The target is a lamin tail domain-containing protein from Corynebacterium. The site spans several strands and neighbouring loops, and the binder is an antibody Fv. All structures and binding effects here are predictions, not measurements.

Target sequence: MALAVNVMAAPAIGAPASPIKINEVVTNGDEVSDWVELVNTSGVDVDISGWTAIDDGKKSVAITFPTDTSVPAGGFYRFYTENATPDGSKGFGLGGADSMTIRNTAGEEIDSFKWSKHPRILDDVNTSWSRIPDGAEDQWRECPIVCVRGLGLHVVRESVGVCHG

Starting design: VH: QVQLQQSGGGLVQPGGSMKIFCAASGFTFSKLILDWVRQSPEKGLEWVAEIENKRLKYETYYAESVKGRFTITRDDSKSRMSLQMNSLRAEDTGIYYCSGVRNLQSYWGQGTTVTVSS VL: DIQLTQTPLSLPVSLGDQASISCRSSQSDSQIDRKDRLHWYLQKPGQSPKLLIYKVSNRASGVPDRFSGSGSGTDFTLKISSVEAEDLGVYFCSQEDVETTFGGGTKLEIK

A model of the two together, with the target as the first chain:
Amino acid sequence: MALAVNVMAAPAIGAPASPIKINEVVTNGDEVSDWVELVNTSGVDVDISGWTAIDDGKKSVAITFPTDTSVPAGGFYRFYTENATPDGSKGFGLGGADSMTIRNTAGEEIDSFKWSKHPRILDDVNTSWSRIPDGAEDQWRECPIVCVRGLGLHVVRESVGVCHG
Amino acid sequence: QVQLQQSGGGLVQPGGSMKIFCAASGFTFSKLILDWVRQSPEKGLEWVAEIENKRLKYETYYAESVKGRFTITRDDSKSRMSLQMNSLRAEDTGIYYCSGVRNLQSYWGQGTTVTVSS
Amino acid sequence: DIQLTQTPLSLPVSLGDQASISCRSSQSDSQIDRKDRLHWYLQKPGQSPKLLIYKVSNRASGVPDRFSGSGSGTDFTLKISSVEAEDLGVYFCSQEDVETTFGGGTKLEIK
């Protein structure tokens, strides 16, 4: 739990720090939809009920996380953005030039990530944009999707395949 | 054996238009990610445009120097890619290569010369 | 936005020599690590470019093991352990981002 120690840092002056971070974004889709992974870098469960996720799309419909949604201590939460969304909404697709913004119930930005192209190297499209290591500040790269087993609100990351280069 | 065959090109006056083509044989065209790359003595190799494959929803990208003037398109049913070039300038002169990538292998056409001159 | 600077511009060699070609990336976006997007191409006289090394150090199909690539951060190197006549031509590094950038090229030639 090395990341839990890093999350113990108090919010910085000006912009409050949150232990919840966007950790992985899959814009190439899987069999169901594009999807996003959140990580909880703290040692306590974090309730994200009523928080929202949205991209840059002018007509995108924000996803609102349902009641009883939490991210376990040191754990992960994965959700589809376009099909099988956590709130049953239409959500939004994740384009090649797009963003992801997470906001709390007060409308405050918790984390965001913006990208300008689908995450691929040559023609390898089985990749994501990932924070490496998990929860790292401002360090993103392509990561093979095979290291992630995520579906919807109730899935926690299994100890299979590491999404590190 | 995988091959990319180019056609079109030639001499055109500044401000003119031209369309060049790239056709494929020997593989599934819809899985290629396709690019145009041009070469001149002054600038060497210069990436021009890219059209992504079907899985990436055929998204297109352009070099800033050609944005708004050039249009890359593909027709997977005909195994063909094209580049429409409008408002041509002298600095667009060069050898234009199509390039495709599949399974971490790169395929290049033979090149076609576009000359923009009065 | 990315600029790639290759050195040297011309590299005269004798057959059998070791050759080393450098590529330096200007990378301005600190939020995304793009080092694995660095590739090398060889253009032999009268031919189209061909992919030689991808993702810094991986040889493309059919490329002899006398070619090796390395690098970290913004500095990358292509080495040829023993130059053969078929290796002559112009070597380009490239780095793919939203736009793909090519280096200016290094001509490998017989002295």
């Amino acid at each position: 739990m090395a990341l839990a120690v890093n999350v113990m840092a108090a919010p910085a002056i000006g912009a409050p720090a949150s232990p919840i971070k966007i950790n992985e974004v899959v814009t190439n889709g899987d069999e169901v939809s594009d999807w996003v992974e959140l990580v909880n870098t703290s040692g306590v469960d974090v309730d994200i009920s009523g928080w929202t996720a949205i991209d840059d799309g002018k007509k995108s419909v924000a996803i609102t996380f349902p009641t009883d949604t939490s991210v376990p201590a040191g754990g992960f939460y994965r959700f589809y953005t376009e099909n099988a969304t956590p709130d049953g909404s239409k959500g939004f697709g994740l384009g090649g030039a797009d963003s992801m913004t997470i906001r709390n119930t007060a409308g405050e930005e918790i984390d965001s990530f913006k990208w300008s192209k689908h995450p691929r190297i040559l023609d390898d499209v089985n990749t994501s944009w990932s924070r490496i290591p998990d929860g790292a500040e401002d360090q993103w790269r392509e990561c093979p999707i095979v290291c992630v087993r995520g579906l919807g609100l109730h899935v926690v990351r299994e100890s299979v395949g590491v999404c590190h280069g | 054996q995988v091959q990319l065959q180019q056609s079109g090109g030639g001499l055109v006056q500044p401000g003119g238009s031209m369309k060049i083509f790239c056709a494929a044989s020997g593989f599934t065209f819809s899985k290629l990610i396709l690019d145009w790359v041009r070469q001149s003595p002054e600038k060497g190799l210069e990436w021009v445009a890219e059209i992504e494959n079907k899985r990436l929803k055929y998204e297109t990208y352009y070099a800033e120097s050609v944005k708004g003037r050039f249009t890359i398109t593909r027709d997977d049913s005909k195994s063909r890619m094209s580049l429409q070039m409008n408002s041509l300038r002298a600095e667009d002169t060069g050898i234009y290569y199509c390039s495709g990538v599949r399974n971490l292998q790169s395929y290049w056409g033979q090149g076609t010369t576009v000359t923009v001159s009065s | 936005d990315i600029q790639l600077t290759q050195t040297p511009l011309s590299l005269p060699v004798s057959l059998g020599d070791q050759a080393s070609i450098s590529c330096r990336s200007s990378q301005s976006d600190s939020q995304i690590d793009r080092k694995d997007r660095l590739h090398w191409y060889l253009q032999k006289p009268g031919q189209s470019p061909k992919l030689l090394i991808y993702k810094v150090s991986n040889r493309a199909s059919g490329v002899p093991d006398r070619f090796s690539g390395s690098g970290s951060g913004t500095d990358f190197t292509l080495k040829i352990s023993s130059v053969e006549a078929e290796d002559l031509g112009v070597y380009f590094c490239s780095q793919e981002d939203v736009e793909t950038t090519f280096g200016g090229g290094t001509k490998l030639e017989i002295k």

H: and L: mark the antibody's heavy and light chains; unprefixed residues are the target's. Numbering is sequential along each chain.

## Round 1: CDR-H3

What does H:Gln105Arg do? Predicted affinity holds level. Neither side chain keeps in contact with the target, so the added charge seems to find no partner.

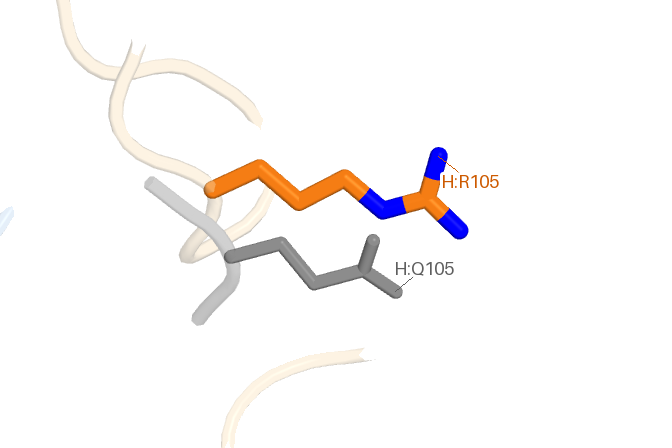
H:Gln105Arg, with the old side chain gray and the new orange; target residues, blue elsewhere, are too distant to draw. In every panel, a dashed line is a polar contact in that particular model; only those that persist from model to model count as bonds in the text.

## Round 2: CDR-L1

How does L:Arg37Phe fare? Predicted affinity falls. The arginine touches Ile121, hydrogen-bonds to the Arg120 backbone and forms a salt bridge with Glu142. Phenylalanine can make neither polar interaction, a plausible cause, though the variant cannot be placed reliably.

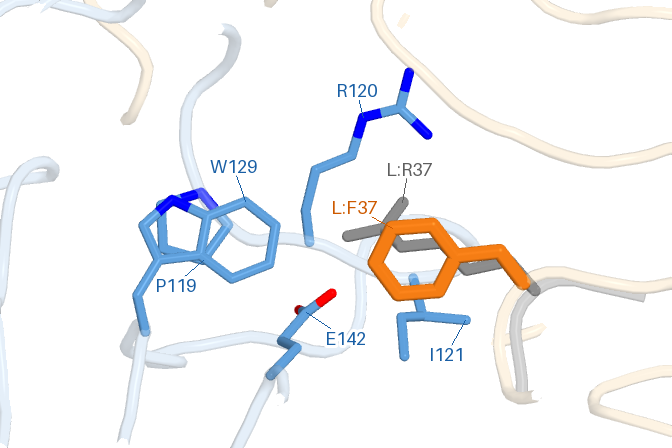
L:Arg37Phe beside Arg120, Ile121 and Glu142.

## Round 3: CDR-L1 and CDR-L3

What about L:Ile32Arg/L:Val98Leu? This is expected to be a much weaker binder. L:Ile32 lies against Trp129 and Trp140, while L:Val98 touches Ser116 and bonds through its backbone to Lys117. Charge may suit the tryptophans poorly, but the new arrangement is uncertain and either substitution could be responsible.

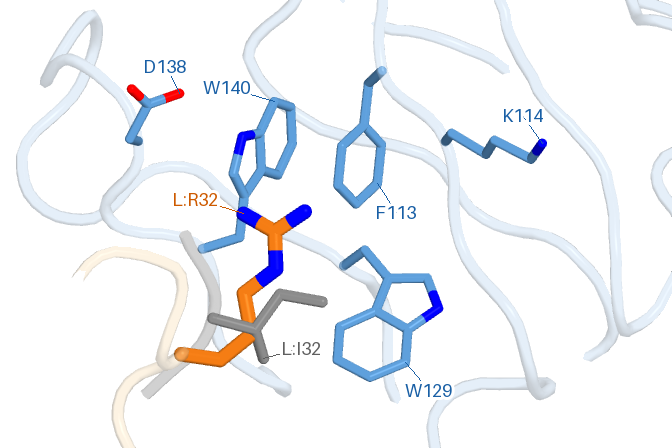
L:Ile32Arg near Phe113, Trp129 and Trp140.

## Round 4: CDR-H3 and CDR-L1

Does H:Leu104Tyr/L:Arg37Asn help? Modelled affinity barely moves. Leucine contacts Leu122 and Asp123, and tyrosine also reaches Ile121. Asparagine replaces the Glu142 salt bridge with a hydrogen bond. Gains and losses may cancel.

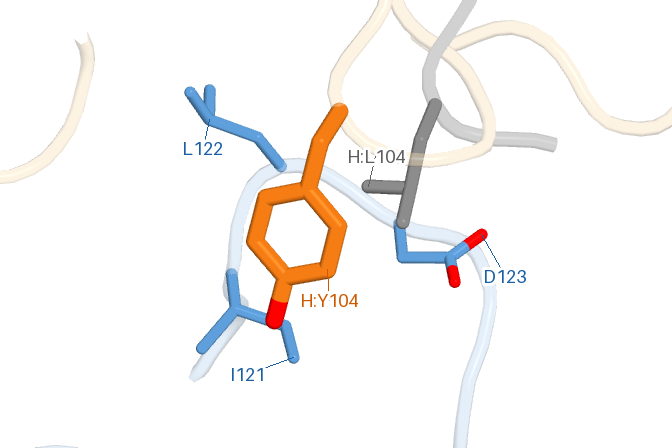
H:Leu104Tyr with Ile121, Leu122 and Asp123.

## Round 5: CDR-H2 and CDR-H3

What comes of H:Arg55Lys/H:Val101Ile? Binding is expected to stay about the same. Both conservative substitutions keep their partners: Val125 for the lysine, Leu122 and Asp123 for the isoleucine. The lysine's backbone adds a hydrogen bond to Asn28, without evident benefit.

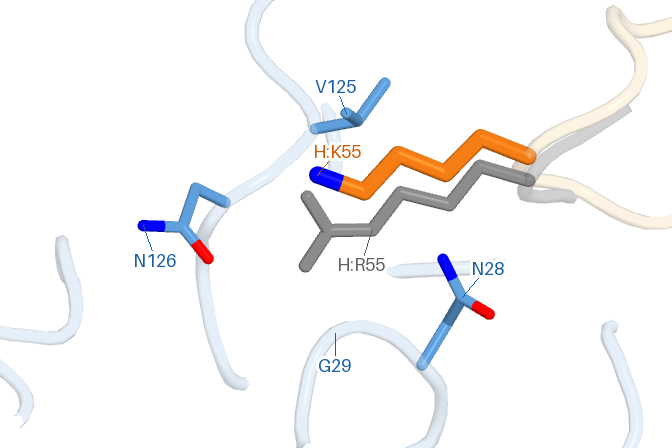
H:Arg55Lys near Asn28 and Val125.

## Round 6: CDR-L1

How does L:Arg37Gln compare? Predicted affinity rises, making this the best design so far. Glutamine only grazes the arginine's partners, Arg120, Ile121 and Glu142, and L:Glu96 loses contact with Ile121 and Leu122. However, L:Arg34 now forms a salt bridge with Glu142, and L:Ile32 reaches Trp115. A smaller, still polar side chain may let the surrounding loop settle better.

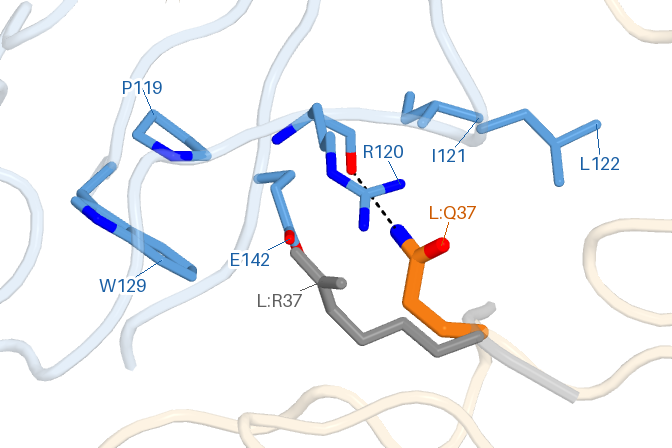
L:Arg37Gln beside Arg120, Ile121 and Glu142.

## Round 7: CDR-H2 and CDR-L1

What about H:Asn53Asp/L:Ile32Phe? The pair is expected to enhance affinity, and both are carried forward. Phenylalanine meets the same residues as isoleucine (Phe113, Trp115, Trp129 and Trp140), and its broad ring may fill this aromatic patch better. H:Asn53 only brushes Val125, and the aspartate has no lasting contact, but the two effects are not separated.

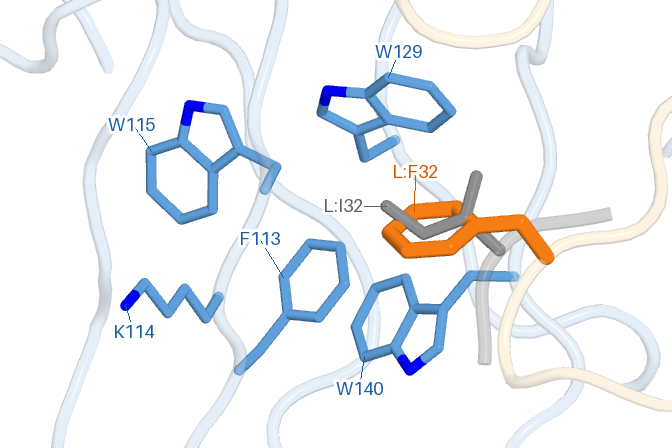
L:Ile32Phe among Phe113, Trp115, Trp129 and Trp140.

## Round 8: CDR-L1

What does L:Phe32Val do? Predicted affinity falls sharply against the best design so far. Valine keeps Phe113, Trp129 and Trp140 but misses Trp115, and neighbouring L:Asp33 loses its salt bridge with Arg141. Being hydrophobic appears insufficient here without enough reach.

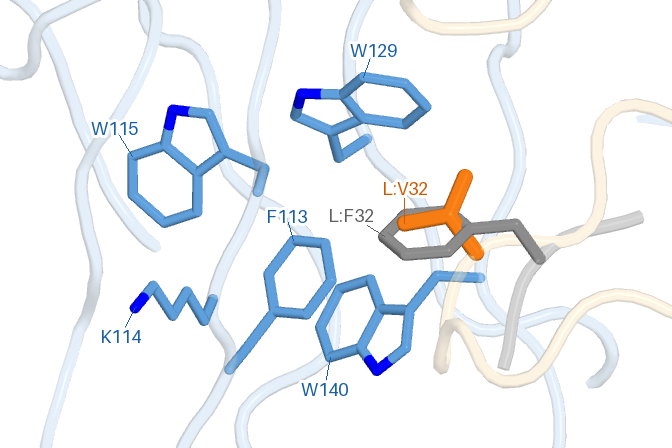
L:Phe32Val among Phe113, Trp115, Trp129 and Trp140.

## Round 9: CDR-H2 and CDR-L2

Does H:Glu52Trp/L:Lys55Phe help? By the model, this design is far less likely to bind. Tryptophan removes the acid that pairs with Arg120, while phenylalanine replaces a lysine resting on Ile121. Lost charge pairing or added bulk could be responsible, but no dependable structure emerges to settle it.

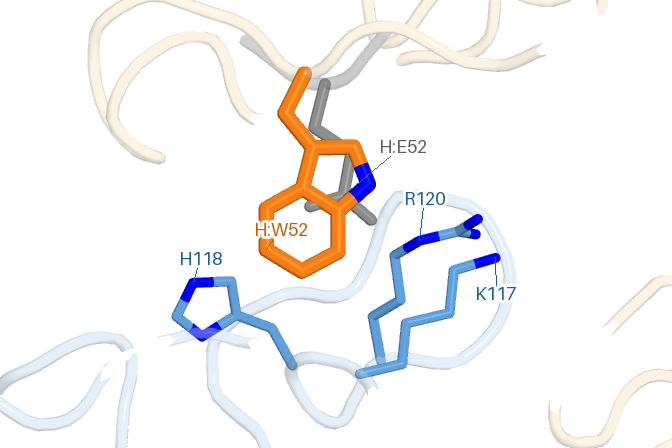
H:Glu52Trp laid onto the earlier pose, with Lys117, His118 and Arg120.

## Round 10: CDR-H2

How does H:Arg55Lys/H:Leu56Ser fare? It is expected to reduce affinity greatly. The leucine nestles among Asn28, His118, Arg120 and Val125, whereas serine only hydrogen-bonds to Arg120. The antibody shifts: the lysine leaves Val125 and pairs with Asp34 and Glu82, while H:Glu50 loses its salt bridges to Lys117 and Arg120. Since round 5 tolerates the lysine, serine is the likelier cause.

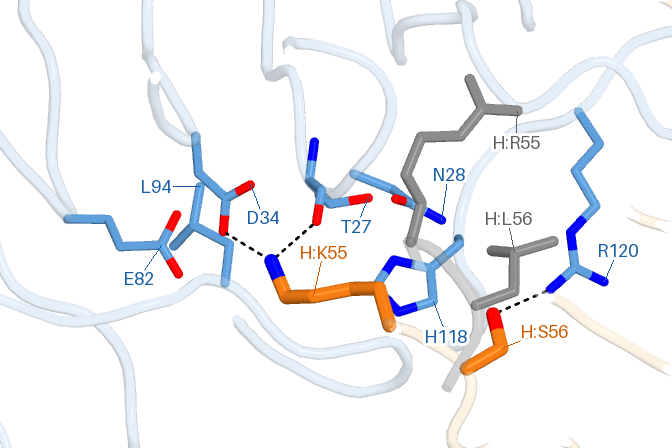
H:Arg55Lys/H:Leu56Ser near Asn28, Asp34, Glu82 and Arg120, with the old binder laid onto the new pose.

## Round 11: CDR-L1 and framework

What comes of L:Lys35Asn/L:Tyr54Val? A weaker binder is expected. Asparagine removes a positive charge near Arg141, which looks helpful on paper. Valine still touches Leu122 but offers less surface than tyrosine, and L:Phe32 loses Trp115. Poorer packing may outweigh the relieved repulsion.

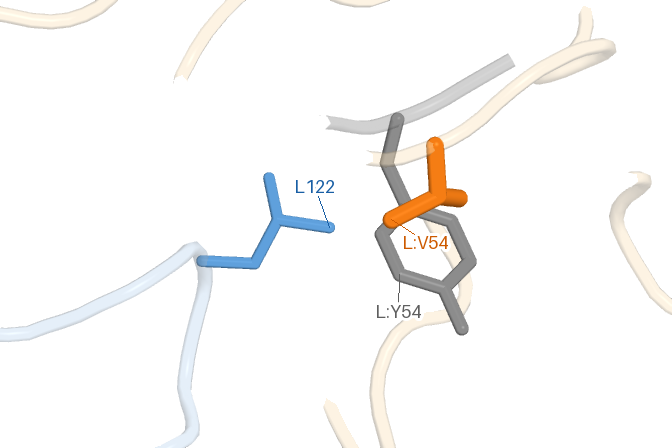
L:Tyr54Val beside Leu122.

## Round 12: CDR-H3

What does H:Arg102His do? Computed affinity is essentially unchanged. The arginine's original salt bridge with Asp123 disappears in round 7, and both side chains now merely skim that residue, so little seems to be at stake.

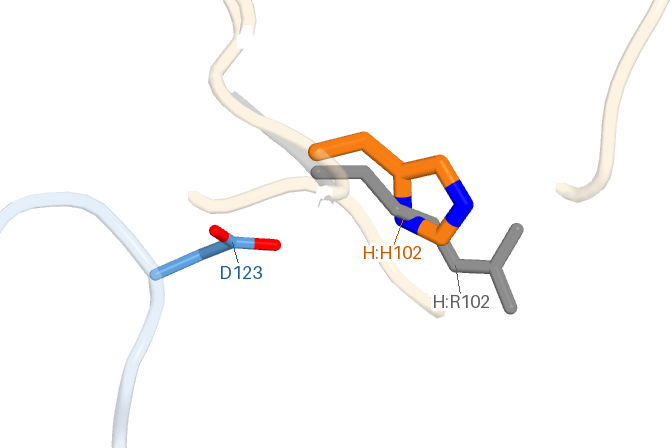
H:Arg102His near Asp123.

## Round 13: CDR-L1

How does L:Asp36Leu compare? Predicted affinity drops steeply. Aspartate has only glancing contact with Ile121 and Glu142, as leucine does with Arg141. These contacts do not explain so large a loss.

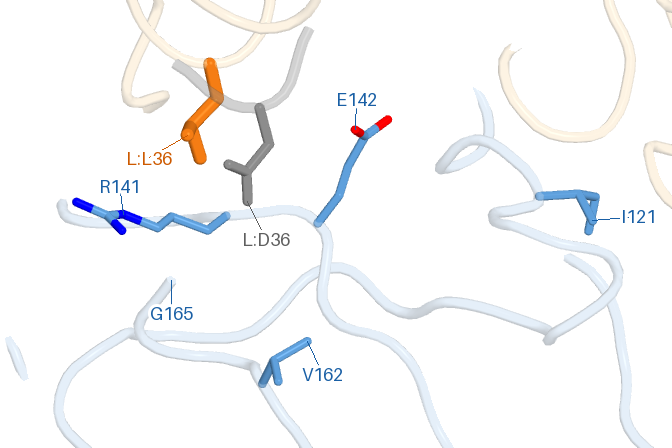
L:Asp36Leu near Ile121, Arg141 and Glu142.

## Round 14: CDR-H3 and CDR-L2

Does H:Leu104Phe/L:Lys55Glu help? The model makes binding far less likely. The leucine rests on Leu122 and bonds through its backbone to Asp123, while the lysine lies against Ile121. A bulkier ring or a reversed charge could upset the fit to this target loop, though the variant's placement is unresolved.

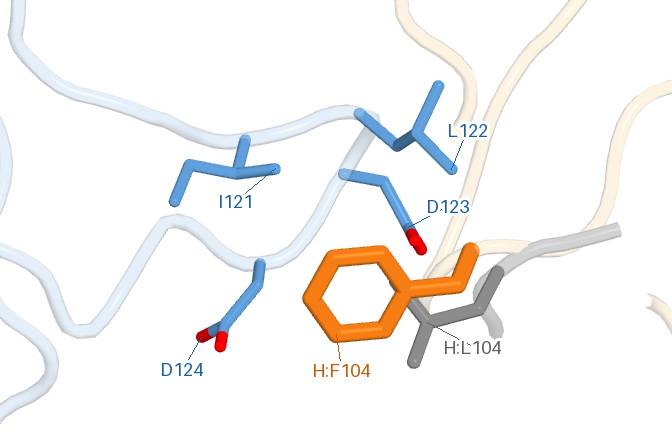
H:Leu104Phe laid onto the earlier pose, with Ile121, Leu122 and Asp123.

## Round 15: CDR-L1

What about L:Asp33Leu? It is expected to be a far weaker binder. Aspartate pairs with Arg141 while its backbone hydrogen-bonds to that of Trp140. Leucine hardly reaches either, and L:Gln31 loses its own backbone bond to Trp140. The salt bridge may keep this loop aligned with the target strand.

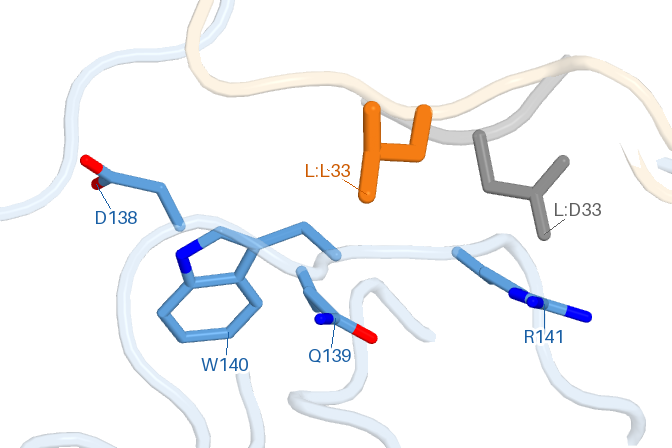
L:Asp33Leu alongside Trp140 and Arg141.

## Round 16: CDR-L1

How does L:Arg34Phe fare? Predicted affinity falls a long way. Both residues lie against Trp129, but phenylalanine can only touch Glu142 where arginine forms a salt bridge. L:Val98 also loses its bond to Lys117. Packing apparently cannot replace the charge pair.

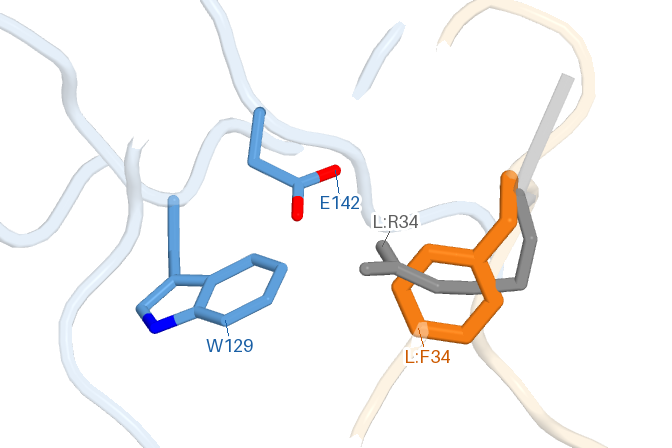
L:Arg34Phe with Trp129 and Glu142.

## Round 17: CDR-H2

What does H:Leu56Gly do? It is expected to reduce affinity severely. Glycine has no side chain to fill leucine's place among Asn28, His118, Arg120 and Val125, and it may loosen the loop. The new geometry is uncertain, but the result supports the reading of round 10.

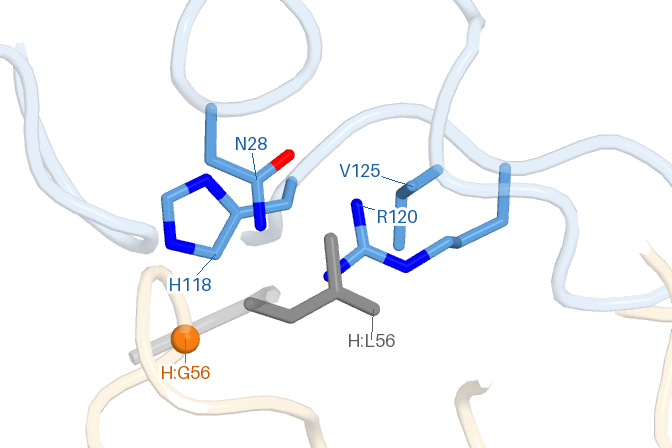
H:Leu56Gly among Asn28, His118, Arg120 and Val125.

## What the target wants

The best design overall carries H:Asn53Asp/L:Ile32Phe/L:Arg37Gln. Its interface is confidently modelled, and it is expected to be a much stronger binder than the starting design.

Final design: VH: QVQLQQSGGGLVQPGGSMKIFCAASGFTFSKLILDWVRQSPEKGLEWVAEIEDKRLKYETYYAESVKGRFTITRDDSKSRMSLQMNSLRAEDTGIYYCSGVRNLQSYWGQGTTVTVSS VL: DIQLTQTPLSLPVSLGDQASISCRSSQSDSQFDRKDQLHWYLQKPGQSPKLLIYKVSNRASGVPDRFSGSGSGTDFTLKISSVEAEDLGVYFCSQEDVETTFGGGTKLEIK

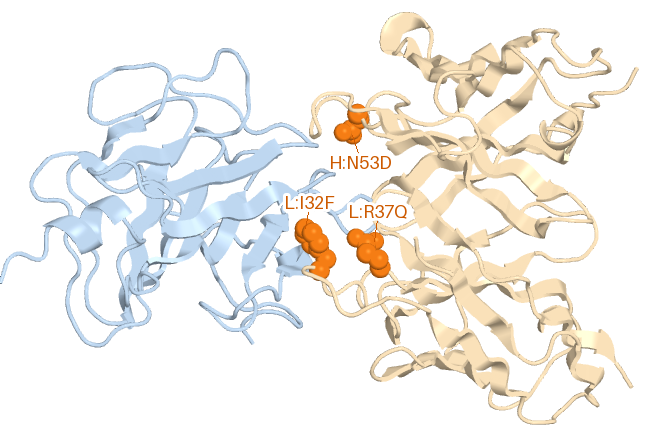
The final complex, with the target pale blue, the binder pale orange and the substituted side chains as orange spheres.

The predictions favor a CDR-L1 that combines packing with matched charges. L:Phe32 supplies a large hydrophobic ring for the aromatic patch, acidic L:Asp33 pairs with Arg141, and basic L:Arg34 pairs with Glu142. Neutral, polar L:Gln37 hydrogen-bonds to Glu142 and the Arg120 backbone in the final model. L:Asp36 is preferred over leucine, for reasons that remain unclear.

On the heavy chain, they favor the hydrophobic bulk of H:Leu56. The acids H:Glu50 and H:Glu52, facing the basic Lys117 and Arg120 region, also look worth keeping, as do H:Leu104, L:Tyr54 and L:Lys55 around Ile121 and Leu122, though that evidence comes from contacts and paired substitutions.

By the model, the things to avoid are shrinking L:Phe32 or H:Leu56 and replacing the polar partners of Arg141 and Glu142 with hydrophobic side chains.